Student: How does a binder cover a greasy patch bordered by charges of both signs? That is the problem on this phage gp6-like head-tail connector protein from Alphaproteobacteria.

The target is: MSLEILEPPVGEPVSLTEVRTYLRIGTQGEDDLLALFVTAAREMFETRTGRALVSRRVRQNFLGPLQPGFLLPAASPVSLIYGVRQLLADGSSRAADPGLITLMDGKFKLQRDASDLSVDYQAGFASVAQIPQAYRLAILEEVGQALIRRDAEAVVAASQALKSGAFGQVRL

The starting 68-residue minibinder is: MSEKERFFEEVMAEAREVFDPDGARAMEEALRYVFGRAGREPLERFREAFQRYFRRRREERERRRAAA

Co-folded model of the target and the binder:
């Protein structure tokens, strides 16, 4: 994703208590690992789907000639456009005309021909309560899949150590 | 029809009944994201979580209908 994050997200779409409940984990002994998996799952989901689960401020450039119509935000939902700038050949920028891009149904509507625009906007859900439950359950399941992969990798490593003679051959 | 396709159709049929269009789209995106890949499991805990949620939403709608 070519999207620039100007202000990073704070928090996660699910709590560790929710993760442990979903996965039927009875102890807090792996909470540090689970927290890393939640962050990784959120970032991967956001990158692959374009759905920002936790709100953040971002910048997206739309380079080259642009015709009136919809421009697709790389991160959604969009709640606010902070500003639109015209990118200039010398690497500077200037404010675009008011109303050149408007927000319609969480998408950008370009009103006139333009080129080389930079849009600063707020992307993501404002609170956990606003996040569709389906997305939160997707994150919970991805954490579960990460645990399965971790456990499978440990089994393969132990088996290969035994076959390579790391513990020597058993003699009867 | 594959077991994954049957699972998707069953979940989506219930989602369209209990969610608005945005909620149903979110469910479809979640299903495709998590279970659209080969070798993914377990489907059952994900379905169970959503069945509890669907059941709660249906009970809420029935209480509103009965109170009218």
């Amino acid at each position: 994703m070519s999207l620039e994050i100007l202000e990073p997200p704070v928090g996660e779409p699910v709590s560790l208590t929710e993760v442990r409940t979903y996965l039927r984990i009875g102890t807090q002994g792996e909470d540090d690992l689970l927290a890393l998996f939640v962050t990784a799952a959120r970032e991967m989901f956001e990158t692959r789907t374009g759905r920002a689960l936790v709100s953040r401020r971002v910048r997206q450039n739309f380079l080259g000639p642009l015709q009136p119509g919809f421009l697709l935000p790389a991160a959604s939902p969009v709640s606010l456009i902070y500003g639109v700038r015209q990118l200039l050949a010398d690497g500077s920028s200037r404010a675009a005309d008011p109303g050149l891009i408007t927000l319609m149904d969480g998408k950008f509507k370009l009103q006139r021909d333009a080129s080389d625009l930079s849009v600063d906007y707020q992307a993501g859900f404002a609170s956990v309560a606003q996040i569709p439950q389906a997305y939160r359950l997707a994150i919970l399941e991805e954490v579960g899949q990460a645990l399965i992969r971790r456990d499978a990798e440990a089994v393969v490593a132990a088996s290969q150590a035994l076959k390579s003679g790391a513990f020597g051959q058993v003699r009867l | 029809m594959s077991e994954k396709e049957r699972f998707f159709e069953e979940v989506m049929a219930e989602a369209r009944e209990v969610f608005d269009p945005d909620g149903a789209r979110a469910m479809e995106e979640a299903l495709r994201y998590v279970f659209g890949r080969a070798g993914r499991e377990p489907l059952e805990r994900f379905r169970e979580a959503f069945q509890r949620y669907f059941r709660r939403r249906r009970e809420e709608r029935e209480r509103r209908r009965a109170a009218a």

Tutor: Binder helices 2 and 3 cover the target's nonpolar F45, A134, L137 and A138, while charged side chains pair with its R24, R51, E141 and E142. Every structure and outcome here is computed rather than measured.

Student: In the first trial, what do A to E at binder position 26 and A to I at 30 do to binding?

Tutor: They greatly weaken predicted binding. The alanines sit against target P132, Y135 and A134, and the variant has no reliable placement. Larger side chains may crowd this close approach, though their effects aren't separated here.

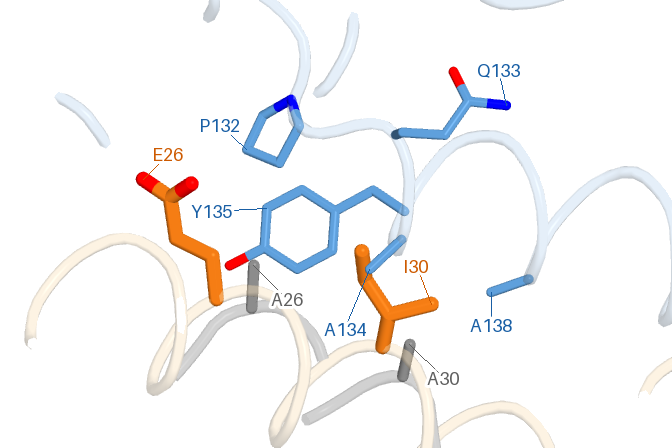
A to E at 26 and A to I at 30 on the earlier pose, with old side chains gray, new ones orange, and target residues including P132, A134 and Y135 blue. Here and below, any dashes link polar atoms that lie close in one sampled model; the text counts only contacts that most of the models share.

Student: Do Y to L at position 33 and E to Q at 41 compromise recognition of the target?

Tutor: Yes, predicted recognition suffers badly. Binder Y33 lies against target M44, F45, R48 and E142 and hydrogen-bonds to F45's backbone, whereas loop residue E41 only grazes target I148. The new pose is uncertain; losing the ring is a plausible but unproven cause.

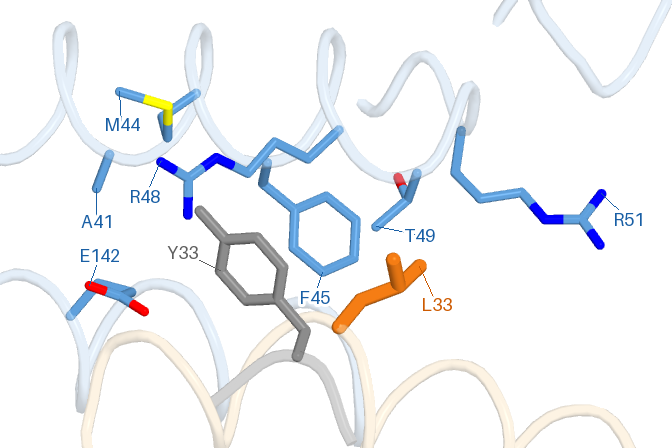
Y to L at 33 on the earlier pose, near target M44, F45 and R48.

Student: True or false: F to L at position 50 would cost some binding.

Tutor: False; it gains predicted binding and becomes the current lead. On helix 3, phenylalanine rests on target L137, which leucine only brushes. Binder L43 gains contacts with target E141 and G144, although binder R45's salt bridge is among the losses. Perhaps the smaller side chain lets the binder settle differently.

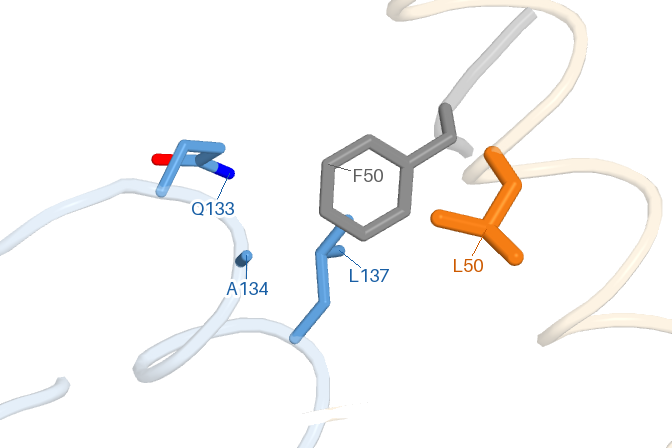
F to L at 50, near target Q133, A134 and L137.

Student: What does M to I at position 27 do?

Tutor: It sharply weakens modelled binding. Methionine on helix 2 touches target A134; isoleucine makes no lasting contact. The pose shifts, and binder R40 loses target E142 and Q145. A branched side chain may fit poorly in this particular lead.

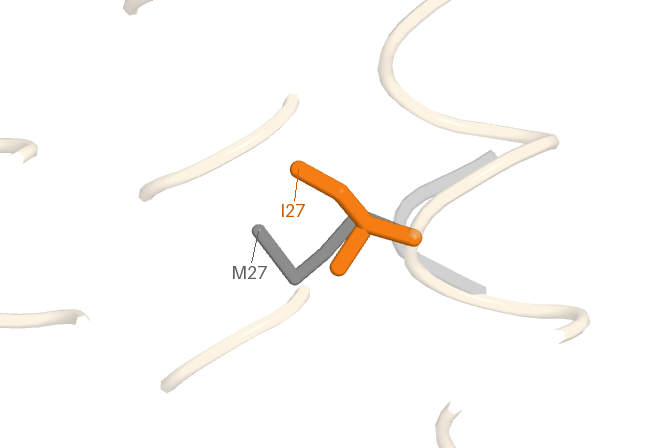
M to I at 27, with the old binder laid onto the new pose.

Student: Do F to Y at position 46 and A to I at 49 compromise recognition?

Tutor: Yes, severely, in the prediction. On helix 3, F46 contacts target L137, E141 and Y22, while A49 skims Y22 and L137. No dependable pose emerges. A buried hydroxyl or the extra bulk could be responsible.

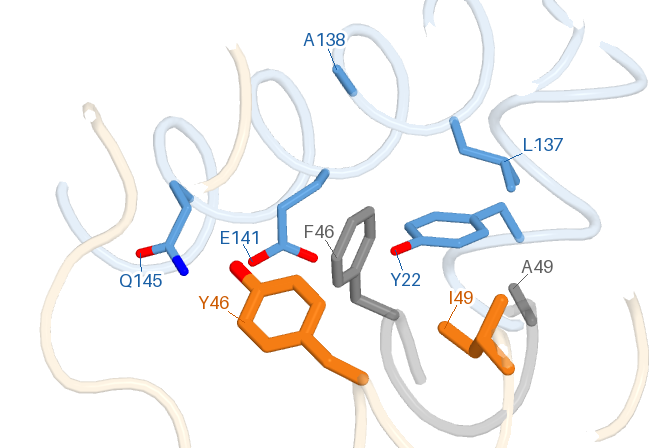
F to Y at 46 and A to I at 49 on the earlier pose, near target Y22, L137 and E141.

Student: True or false: E to Y at position 29 would cost binding.

Tutor: True, much of the predicted binding is lost. Binder E29 forms a salt bridge with target R51 and a hydrogen bond with Y135. The variant cannot be placed reliably, perhaps because neutral tyrosine cannot replace that charge pairing.

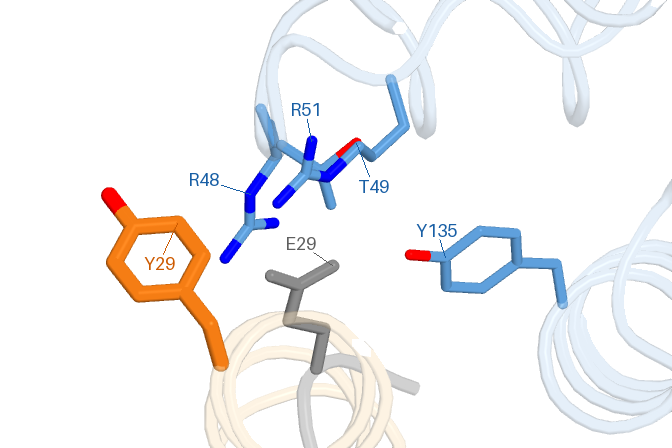
E to Y at 29 on the earlier pose, near target R51 and Y135.

Student: What does A to L at position 26 do?

Tutor: It greatly weakens expected binding, leaving the pose unresolved. Alanine nestles against target P132 and Y135. This change comes alone and stays nonpolar, suggesting that space is the constraint, consistent with the earlier glutamate variant.

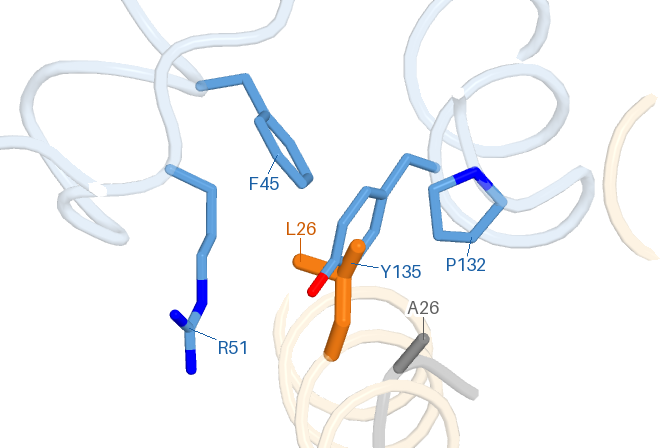
A to L at 26 on the earlier pose, near target P132 and Y135.

Student: Does L to E at position 43 compromise recognition?

Tutor: No, predicted recognition improves, and E43 joins L50 in the current lead. The loop leucine touches target E141, G144 and I148; glutamate has no steady partner. However, binder R45 regains its salt bridge to target E141, and binder Y33 and A49 recover contacts too, so the benefit may be indirect.

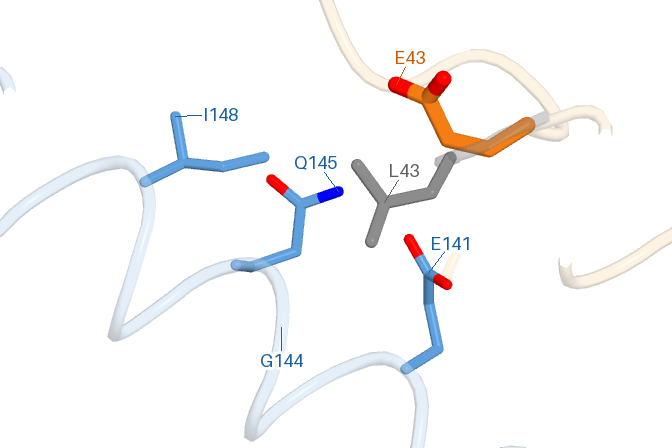
L to E at 43, near target E141, G144 and I148.

Student: True or false: M to I at position 27 would cost this lead some binding.

Tutor: False; predicted binding is retained, though the lead keeps methionine. Isoleucine now preserves the contact with target A134. The same change evidently depends on its background, which here differs only at binder position 43.

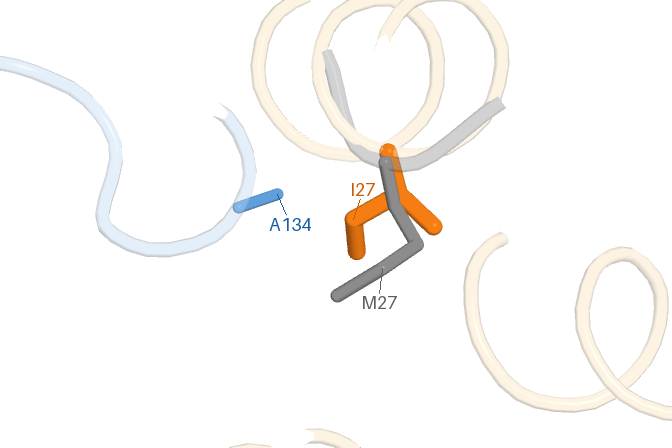
M to I at 27, beside target A134.

Student: What do F to L at position 19 and R to M at 57 do?

Tutor: They strengthen computed binding, and both enter the current lead. Neither loop position 19 nor helix 3 position 57 holds a target contact, before or after. The contacts don't explain the gain, and neither change can take sole credit.

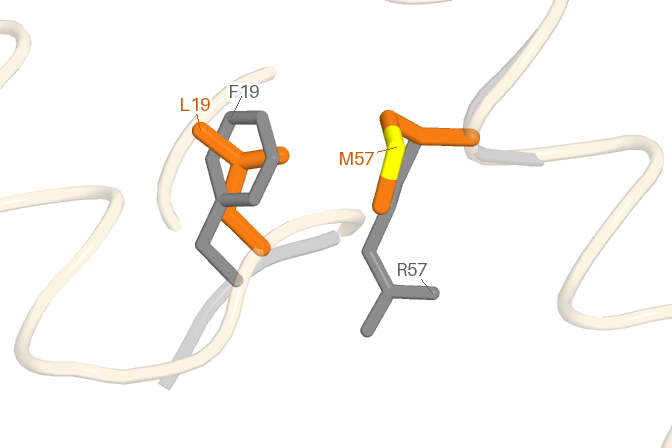
F to L at 19 and R to M at 57 on the binder.

Student: Does V to R at position 34 compromise recognition?

Tutor: Yes, modelled recognition declines. Valine on helix 2 fits against target A138 and E141. Arginine gives up A138 and pairs with target E142, which loses its contact with binder Y33. The new salt bridge apparently doesn't repay the disturbed packing.

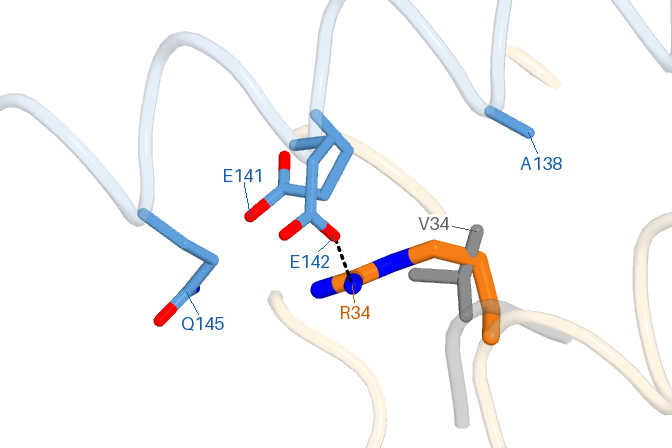
V to R at 34, near target A138, E141 and E142.

Student: True or false: E to D at position 43 with E to I at 48 would cost binding.

Tutor: False; predicted binding holds, and the lead stands. Aspartate sits near the like-charged target E141, and isoleucine forfeits the salt bridge to target R24. Added packing by binder E29 and F35 may compensate.

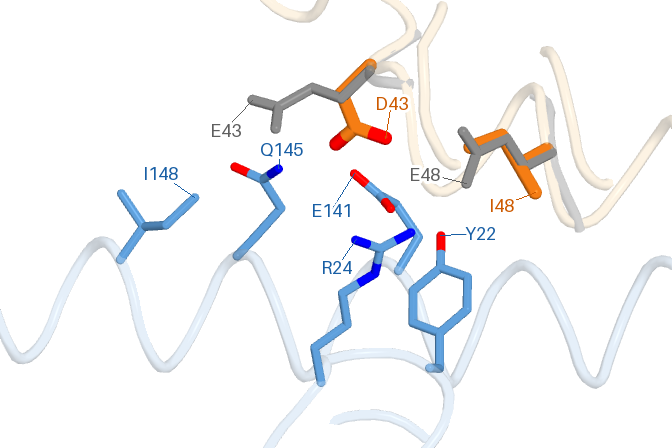
E to D at 43 and E to I at 48, near target E141 and R24.

Student: What does R to P at position 40 do?

Tutor: It weakens predicted binding. The loop arginine pairs with target E142 and leans on Q145; proline merely grazes Q145. Binder R37 picks up E142, but binder Y33 and V34 each shed some existing contacts, so the cost may lie in that wider rearrangement.

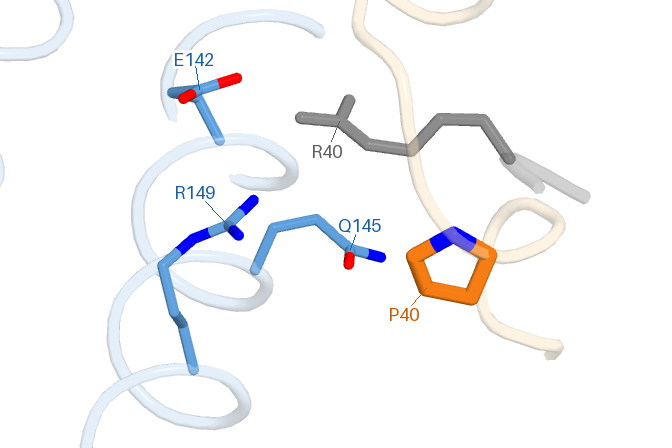
R to P at 40, near target E142, Q145 and R149.

Student: Does Y to F at position 33 compromise recognition?

Tutor: No, predicted recognition is essentially unaffected, and tyrosine stays. Phenylalanine loses the hydrogen bond to target F45's backbone but still covers F45, R48 and E142. The ring seems to matter more than the hydroxyl.

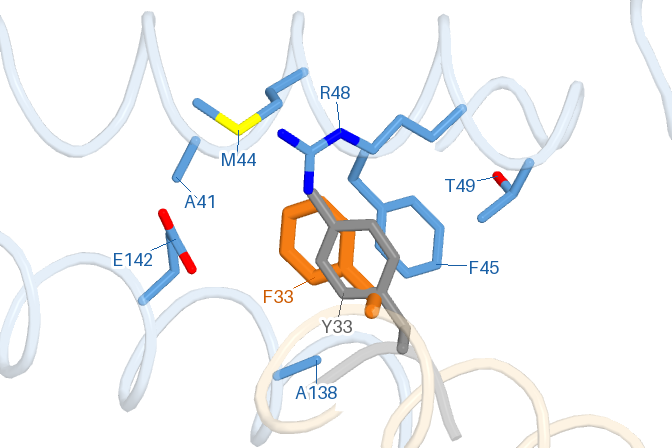
Y to F at 33, near target M44, F45, R48 and E142.

Student: True or false: E to Q at position 48 would cost binding.

Tutor: False; expected binding is retained, with no new lead. The salt bridge to target R24 becomes a hydrogen bond. As with isoleucine here, the charge appears dispensable.

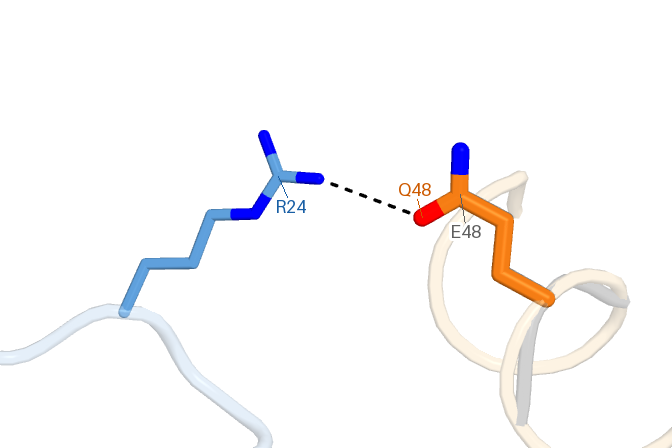
E to Q at 48, beside target R24.

Student: What do R to P at position 40 and E to T at 43 do together?

Tutor: Nothing notable; predicted binding holds steady, and neither is kept. Proline again loses the bridge to target E142, but threonine touches and hydrogen-bonds to target E141, whereas glutamate only brushes I148. Since proline alone does worse, threonine seems to offset its cost.

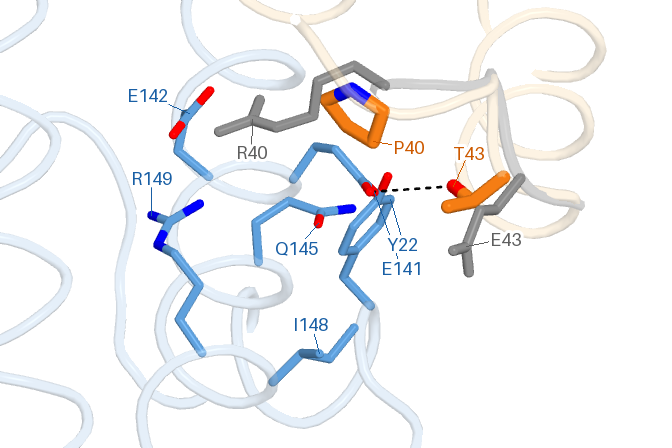
R to P at 40 and E to T at 43, near target E141, E142 and Q145.

Student: Do Y to L at position 33 and R to H at 37 compromise recognition?

Tutor: Yes, computed recognition suffers. Leucine still touches target F45 and R48 but loses T49, E142 and the backbone hydrogen bond. Loop residue R37 sits near the like-charged target R48; histidine has no stable contact. The missing ring is again the likely cause, though leucine is never tried alone.

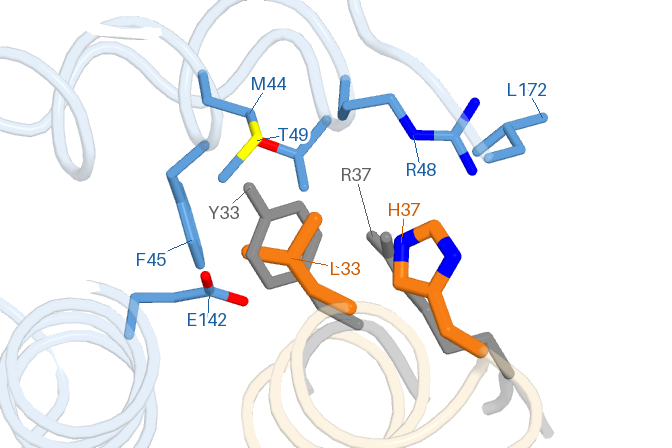
Y to L at 33 and R to H at 37, near target F45, R48 and E142.

Student: Which design comes out best?

Tutor: The one carrying L19, E43, L50 and M57, predicted to bind far better than the start: MSEKERFFEEVMAEAREVLDPDGARAMEEALRYVFGRAGREPEERFREALQRYFRRMREERERRRAAA

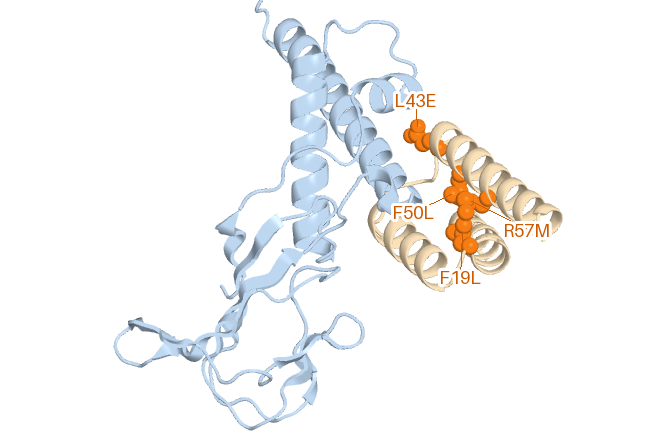
The final complex, with the target pale blue, the binder pale orange and side chains differing from the start as orange spheres.

Student: So what does this target want from a binder?

Tutor: On helix 2, the predictions favor a small residue at 26 and possibly 30, glutamate at 29 facing target R51, an aromatic ring at 33 against target F45, and compact valine at 34. On helix 3, they favor leucine over phenylalanine at 50, and the best design keeps F46 on target L137, A49 on target Y22, and R45 paired with target E141.

Binder position 48 is tolerant, and glutamate beats leucine at 43. L19 and M57 help as a pair, for unclear reasons. Isoleucine at 27 and proline at 40 are risky, depending on residue 43. Above all, the predictions argue against bulk at 26, tyrosine at 29, arginine at 34 and, less certainly, losing the ring at 33 or enlarging 46 and 49 together.